# A two-helix minibinder against a DUF2867 domain

## The starting interface

The target is a DUF2867 domain-containing protein from Phyllobacteriaceae, and the binder is a 65-residue minibinder.

Target sequence: MPGSATERTVTLPHPALSGADWADAWTATPRRRFDTARQAAEAVHRATPGWVGPLMGLRTLAVAPFGLKSGLSNRGLAPADRIGLFAVRDDSGDRVVVGMDDRHLDFRCVLDLDEADGQQTVTVTTLIRRHNRLGRAYLATILPFHRLILQACLSRL

Starting binder: SEEEEKEKEIEEMLSLLRISASLYIGIVRENPGDPELNRKAAELFAKAARDVFAEVEEVEEEMEQ

Computed backbone of the complex, before any changes:
Amino acid sequence: MPGSATERTVTLPHPALSGADWADAWTATPRRRFDTARQAAEAVHRATPGWVGPLMGLRTLAVAPFGLKSGLSNRGLAPADRIGLFAVRDDSGDRVVVGMDDRHLDFRCVLDLDEADGQQTVTVTTLIRRHNRLGRAYLATILPFHRLILQACLSRL
Amino acid sequence: SEEEEKEKEIEEMLSLLRISASLYIGIVRENPGDPELNRKAAELFAKAARDVFAEVEEVEEEMEQ
């Protein structure tokens, strides 16, 4: 099924965040072609199921743990240097890496655009290094819902 | 102080749980005709609550030493 997301195994350590102690990955076959990983990442950011948009509008709830501090900093970045509220850390054409570091956890989201037999795939790998109890609390509370939302977004590509 | 830092840590953990509750509520409000999704979201929130309260209890025990 086009747009269906499937889970993939992630081998640690991963070069995008060598100290990561948690990772997952989801891959999908998009309904359209992308020229770059950056373009695909923008499409994932914009592809939201109808029920996700109101959650992202809840300022204190959708963005507060990640983005209040970091989002304020990243609003000053040029559009080429960010995707949504996340800073672009690397962009090689076929791979784009976004993420942030703070005192509780380090986070990377890696999007790979691959092609085999004329068919593209988009793989999004999430990497986290926990620093403390709050990092563990984040994985327990926010990450499961973020994964559910990401799967829905990938399925709409 | 160490006590103030632990109290702030508890408040931050409870804030994360509040965000999780709002994500659960948002899913339920947006998907009234999908009981399987709503059940999965409820299970995720229930586990989040158990895990956070276990962490909070651990911090409270450390403060009582």

Both binder helices lie against a largely helical surface. On helix 1, L16, I19, L23 and I27 cover a hydrophobic stretch that includes target Y138, I142, L55, F145 and W51, while S20 hydrogen-bonds to the backbone of target T141. Helix 2 sets A48 against T141 and L44 against target P144 and F145. At one end, binder glutamates pair with target R133 and R136.

All structures and outcomes here are computed predictions, untested by experiment. Each step mutates the parent, meaning the best design so far.

## Across both helices

Step 1. With L23Y/A48M/E62T, the overall complex seems far more loosely bound in the prediction. The mutant has no reliable placement, so only the parent offers clues. L23 lies on target L55 and F145, A48 on T141, and E62 pairs with R133. Crowding by the larger tyrosine or methionine could be responsible, as could losing the charge.

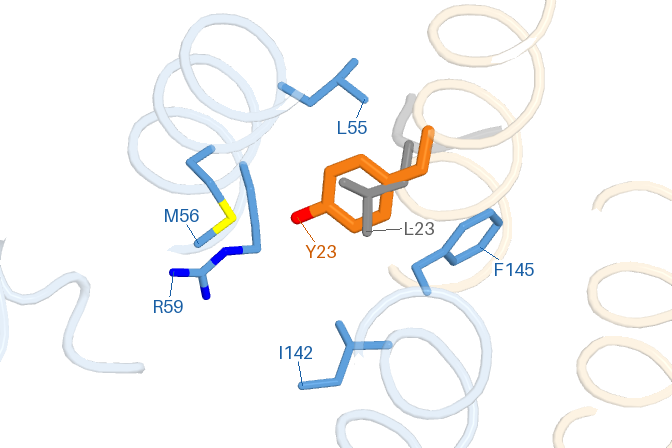
L23Y near target L55, I142 and F145, with the old side chain gray, the new one orange and target residues blue. In every panel, a dashed line is a polar contact in that particular model; a bond that most other predictions lack is treated as absent in the text.

Step 2. E9V/I27L/A41V is classed as affinity-reducing in the prediction. Valine cannot keep E9's salt bridge to target R133. L27 still meets target W51 and F145, and V41 reaches L148, but binder I19 and N31 lose their contacts with I142 and W51. The added hydrophobic contact apparently does not cover these losses.

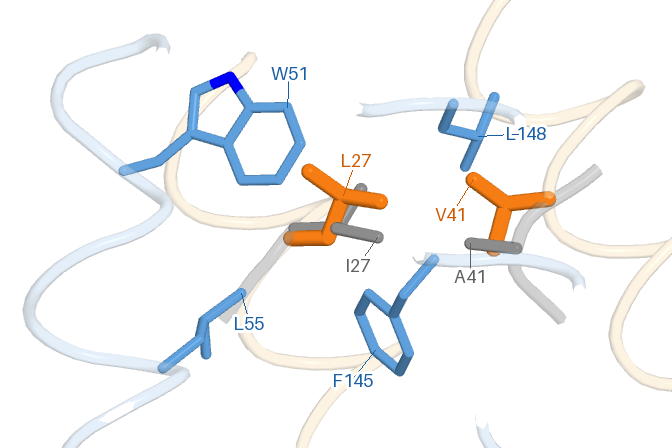
I27L and A41V beside target W51, L55, F145 and L148.

Step 3. With E12R/L16I/Y24F, predicted binding goes down sharply. The model cannot settle on a binding mode. In the parent, E12 pairs with target R103, L16 rests on A137, Y138 and T141, and Y24 touches F145. Arginine may be repelled by R103, and isoleucine, which branches close to the backbone, may fit poorly.

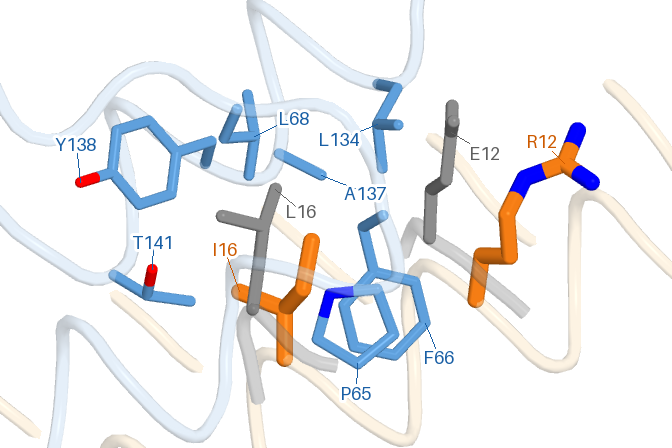
L16I and E12R near target F66, L134, A137 and Y138.

Step 4. Versus the parent, M13I/N38I/K47Q is predicted to bind better. I13 keeps methionine's contacts with target R133 and A137 but leaves L134. Q47 rests on target P144, where lysine had no lasting contact, and position 38 stays off the interface. Binder L16 and I19 also shift to meet target F66 and V63. No single mutation can take the credit, and all three carry forward in the new parent.

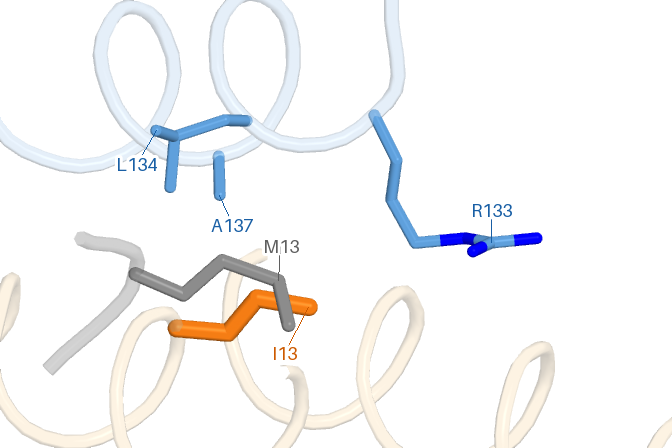
M13I beside target R133, L134 and A137.

## The rim and the surface around target T141

Step 5. With S22W/Y24H/D51E, the modelled complex seems more loosely bound. Tryptophan adds target P54 to the L58 contact that serine already makes. Binder positions 24 and 51 only graze target F145 and A140, both before and after. The contacts do not explain the decline.

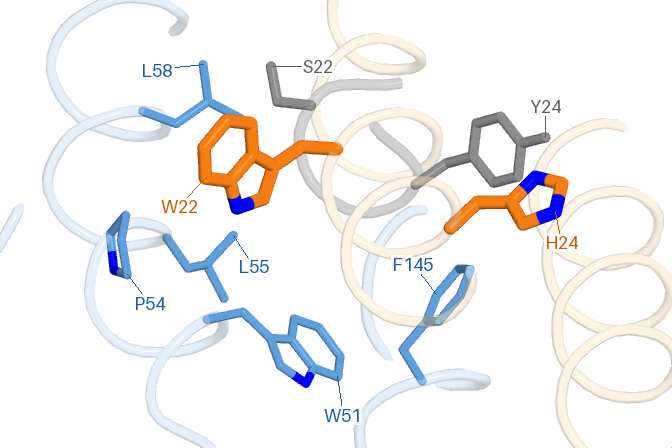
S22W and Y24H near target P54, L58 and F145.

Step 6. The prediction marks E12K/L37V/A48E as strongly affinity-reducing. No dependable complex emerges. The parent's A48 sits against target T141 and P144, where a glutamate would probably be cramped and its charge partly buried. The mutant also reverses the charge at binder position 12 and shortens L37, which touches target L148.

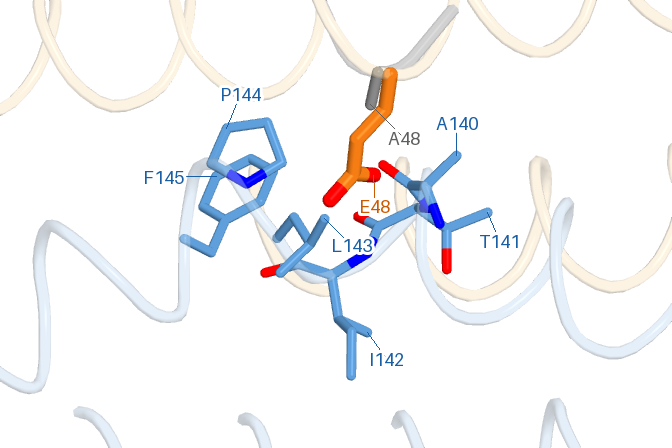
A48E, laid onto the parent's pose, near target A140, T141 and P144.

Step 7. With L16A/Y24M/L44A, predicted binding stays about where it is. A16 keeps target Y138 but gives up F66, L134 and A137, while A44 keeps P144 and F145 but loses L148. Meanwhile M24 settles on target F145, and binder S20 and K40 gain contact with T141 and L148. These gains may offset the losses, or the leucines may contribute little. The parent is kept.

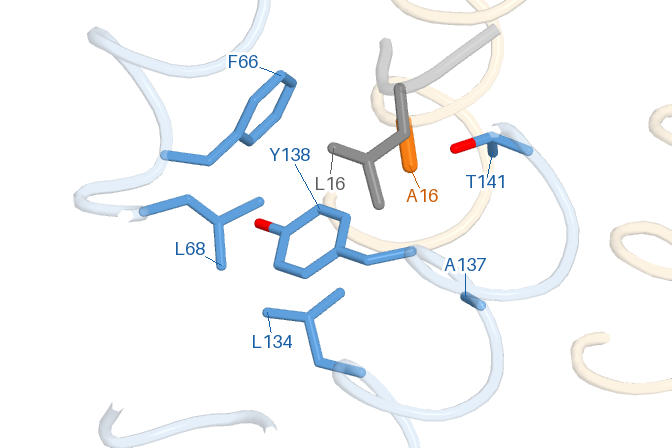
L16A near target F66, L134, A137 and Y138.

## The arginine end and the center

Step 8. Versus the parent, E9Q/L44N/E55D is expected to bind worse. Neutral Q9 loses the salt bridge to target R133, and the shorter D55 loses the one to R136. N44 hydrogen-bonds to the backbone of target P144 but leaves L148, and binder S20 loses its bond to the T141 backbone. The new hydrogen bond seems a poor exchange for all this.

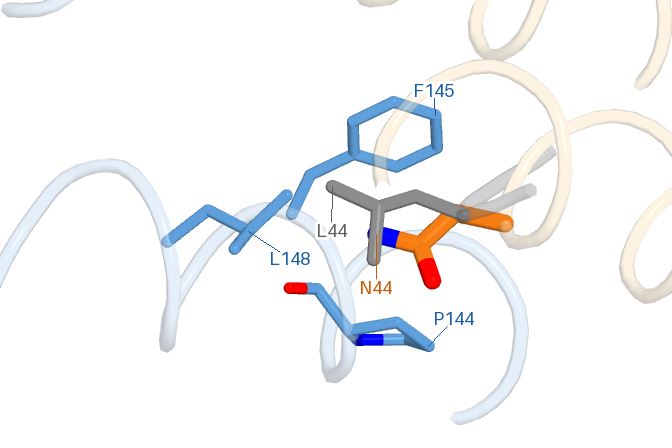
L44N beside target P144, F145 and L148.

Step 9. With S22Y/G26D/E55Q, the complex seems less tightly bound in the model. Q55 retains target A137 but neither packs against R133 nor forms a salt bridge with R136. Y22 meets target L58, as serine does, and D26 brings a charge to the edge of nonpolar W51 and L55. Binder E12 regains its pairing with target R103, but S20 again loses its bond to the T141 backbone, suggesting a disturbed center.

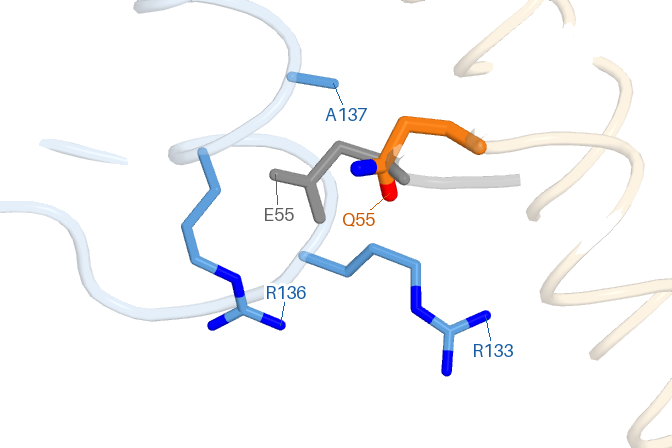
E55Q beside target R133, R136 and A137.

Step 10. K6Y/L17P/A48I is predicted to be severely affinity-reducing. Its position on the target is unresolved. Removing K6 should ease repulsion from target R133, so the other mutations are likelier causes. Proline lacks the backbone hydrogen that helix 1 needs at position 17, and isoleucine adds bulk where A48 meets target T141 and P144.

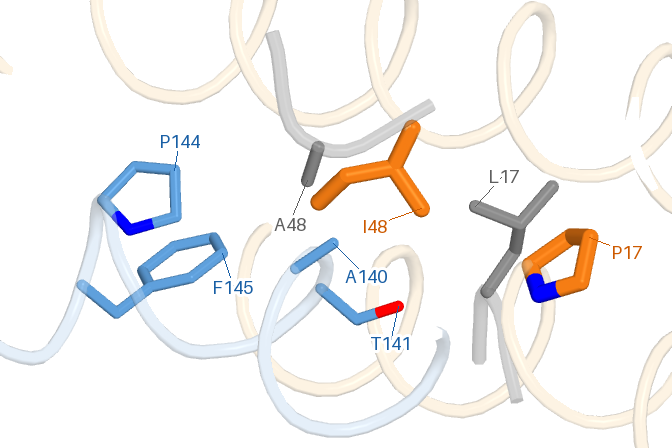
A48I and L17P near target A140, T141, P144 and F145.

Step 11. With L16V/I27L/Q47K, computed binding goes down. V16 gives up target F66 and L134 while gaining T141, L27 loses target L55, and restoring K47 removes the P144 contact. Binder S20 also loses its bond to the T141 backbone. The result is consistent with Q47 helping in step 4, although the other mutations prevent a clean test.

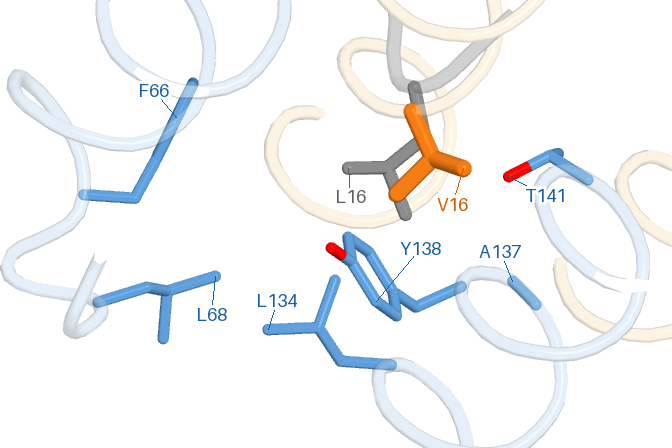
L16V near target F66, A137, Y138 and T141.

Step 12. Versus the parent, S20Y/N31L/V59W is predicted to bind far worse. The model finds no convincing arrangement. Tyrosine is probably too large to reproduce S20's close hydrogen bond to the backbone of target T141. Tryptophan may also crowd target R133, which V59 touches, and leucine replaces the polar loop residue beside target W51.

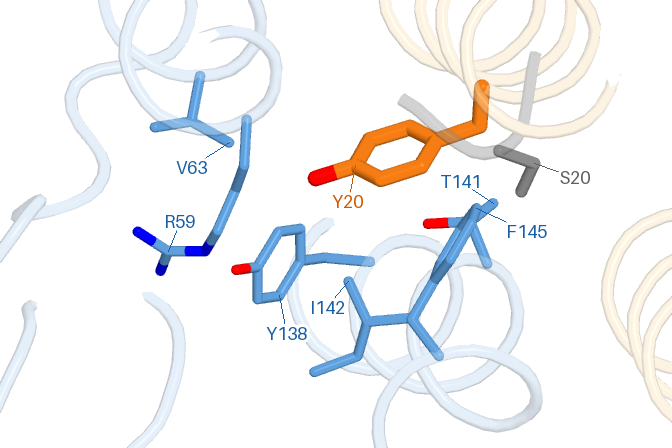
S20Y near target Y138, T141, I142 and F145.

Step 13. With E11A/L16A/E55I, the predicted complex seems more tightly bound. Position 11 has no lasting target contact in either form. I55 gives up the salt bridge but packs against target R133, R136 and A137, plausibly using the nonpolar stems of the arginines. A16 lies on target A137, Y138 and T141. The backbones of binder A16 and S20 now hydrogen-bond to T141, replacing S20's bond to that residue's backbone.

The small alanine may let helix 1 sit closer. However, L16A is also part of the neutral step 7, so any benefit may depend on its companions. All three mutations carry forward in the new parent.

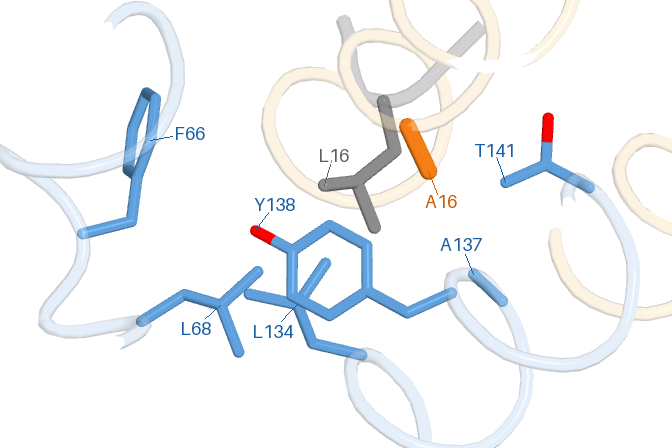
L16A beside target A137, Y138 and T141.

Step 14. The model classes S20K/S22K/A48L as heavily affinity-reducing. It gives no trustworthy placement. The parent's S20 and A48 both press against target T141, so lysine and leucine probably demand room that is not there. K22 also adds charge near target L55.

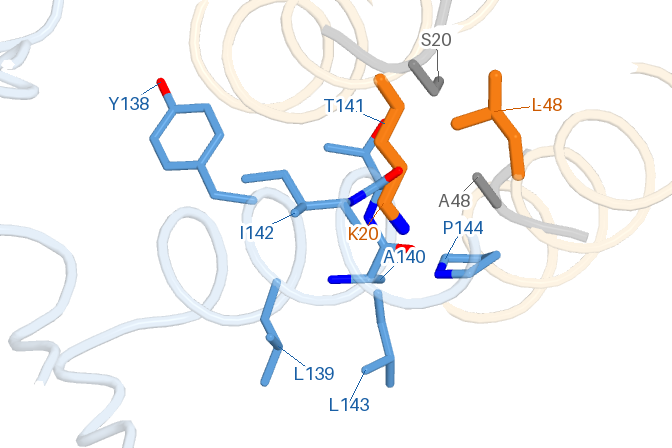
A48L and S20K, laid onto the parent's pose, near target T141, I142 and P144.

Step 15. With S22M/Q47M/I55F, expected binding falls. M22 reaches target L58 and A62, M47 loses P144, and F55 meets the same residues as isoleucine: target R133, R136 and A137. The backbone hydrogen bonds from binder A16 and S20 to target T141 disappear, perhaps because the added bulk shifts the helices.

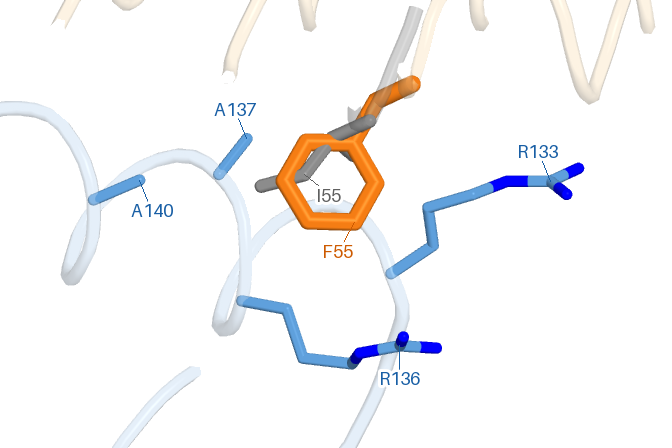
I55F beside target R133, R136 and A137.

Step 16. Versus the parent, E12V/F45L/E62D is modelled as binding worse. V12 keeps target L134 but loses F66. L45 only brushes target F145, as phenylalanine does, and D62 preserves the salt bridge to R133. Binder A16 loses both its packing and its hydrogen bond with target T141, which suggests that changes away from the center can unsettle it.

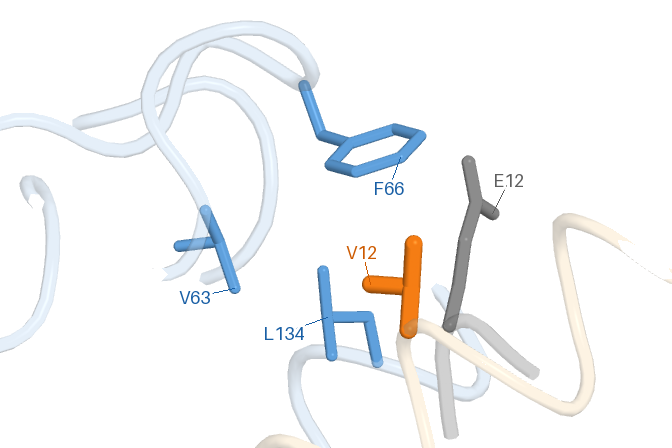
E12V near target V63, F66 and L134.

## The whole interface

The best design comes from step 13 and carries E11A/M13I/L16A/N38I/K47Q/E55I. Its interface is confidently modelled, and it is predicted to bind far better than the starting design.

Final binder: SEEEEKEKEIAEILSALRISASLYIGIVRENPGDPELIRKAAELFAQAARDVFAIVEEVEEEMEQ

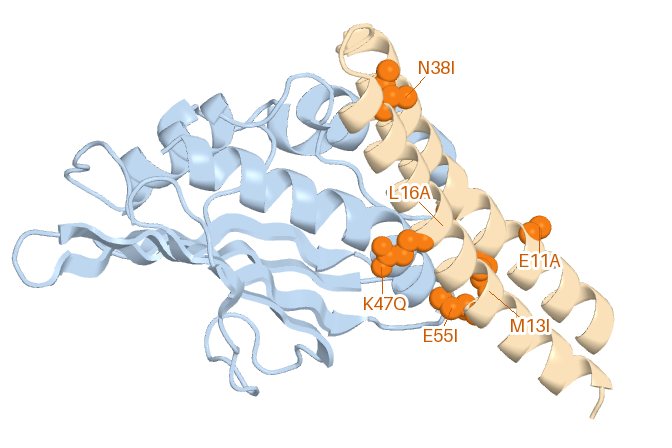
The final complex, with the target pale blue, the binder pale orange and side chains that differ from the start as orange spheres.

## What the target wants

The predictions favor small side chains around target T141: binder A16, S20 for hydrogen bonding, and A48. Every mutant enlarging position 20 or 48 fares far worse, although each carries other mutations too.

Around this center, they favor hydrophobic side chains: I13 on target A137, I19 on Y138 and I142, L23 and I27 on W51 and F145, and L44 on P144, F145 and L148. Alanine at 44 is tolerated in one combination. At the edge, Q47 supplies a contact with target P144.

At the arginine end, the favored arrangement is I55 packed against target R133 and R136, with acidic E9, E58 and E62 supplying salt bridges. E12 is best retained beside target F66 and L134.

The predictions argue against bulk near target T141, proline within helix 1, positive charge at binder position 12 and loss of E9's charge. Larger residues at binder position 22 sometimes add contacts, but appear only in designs predicted to bind worse.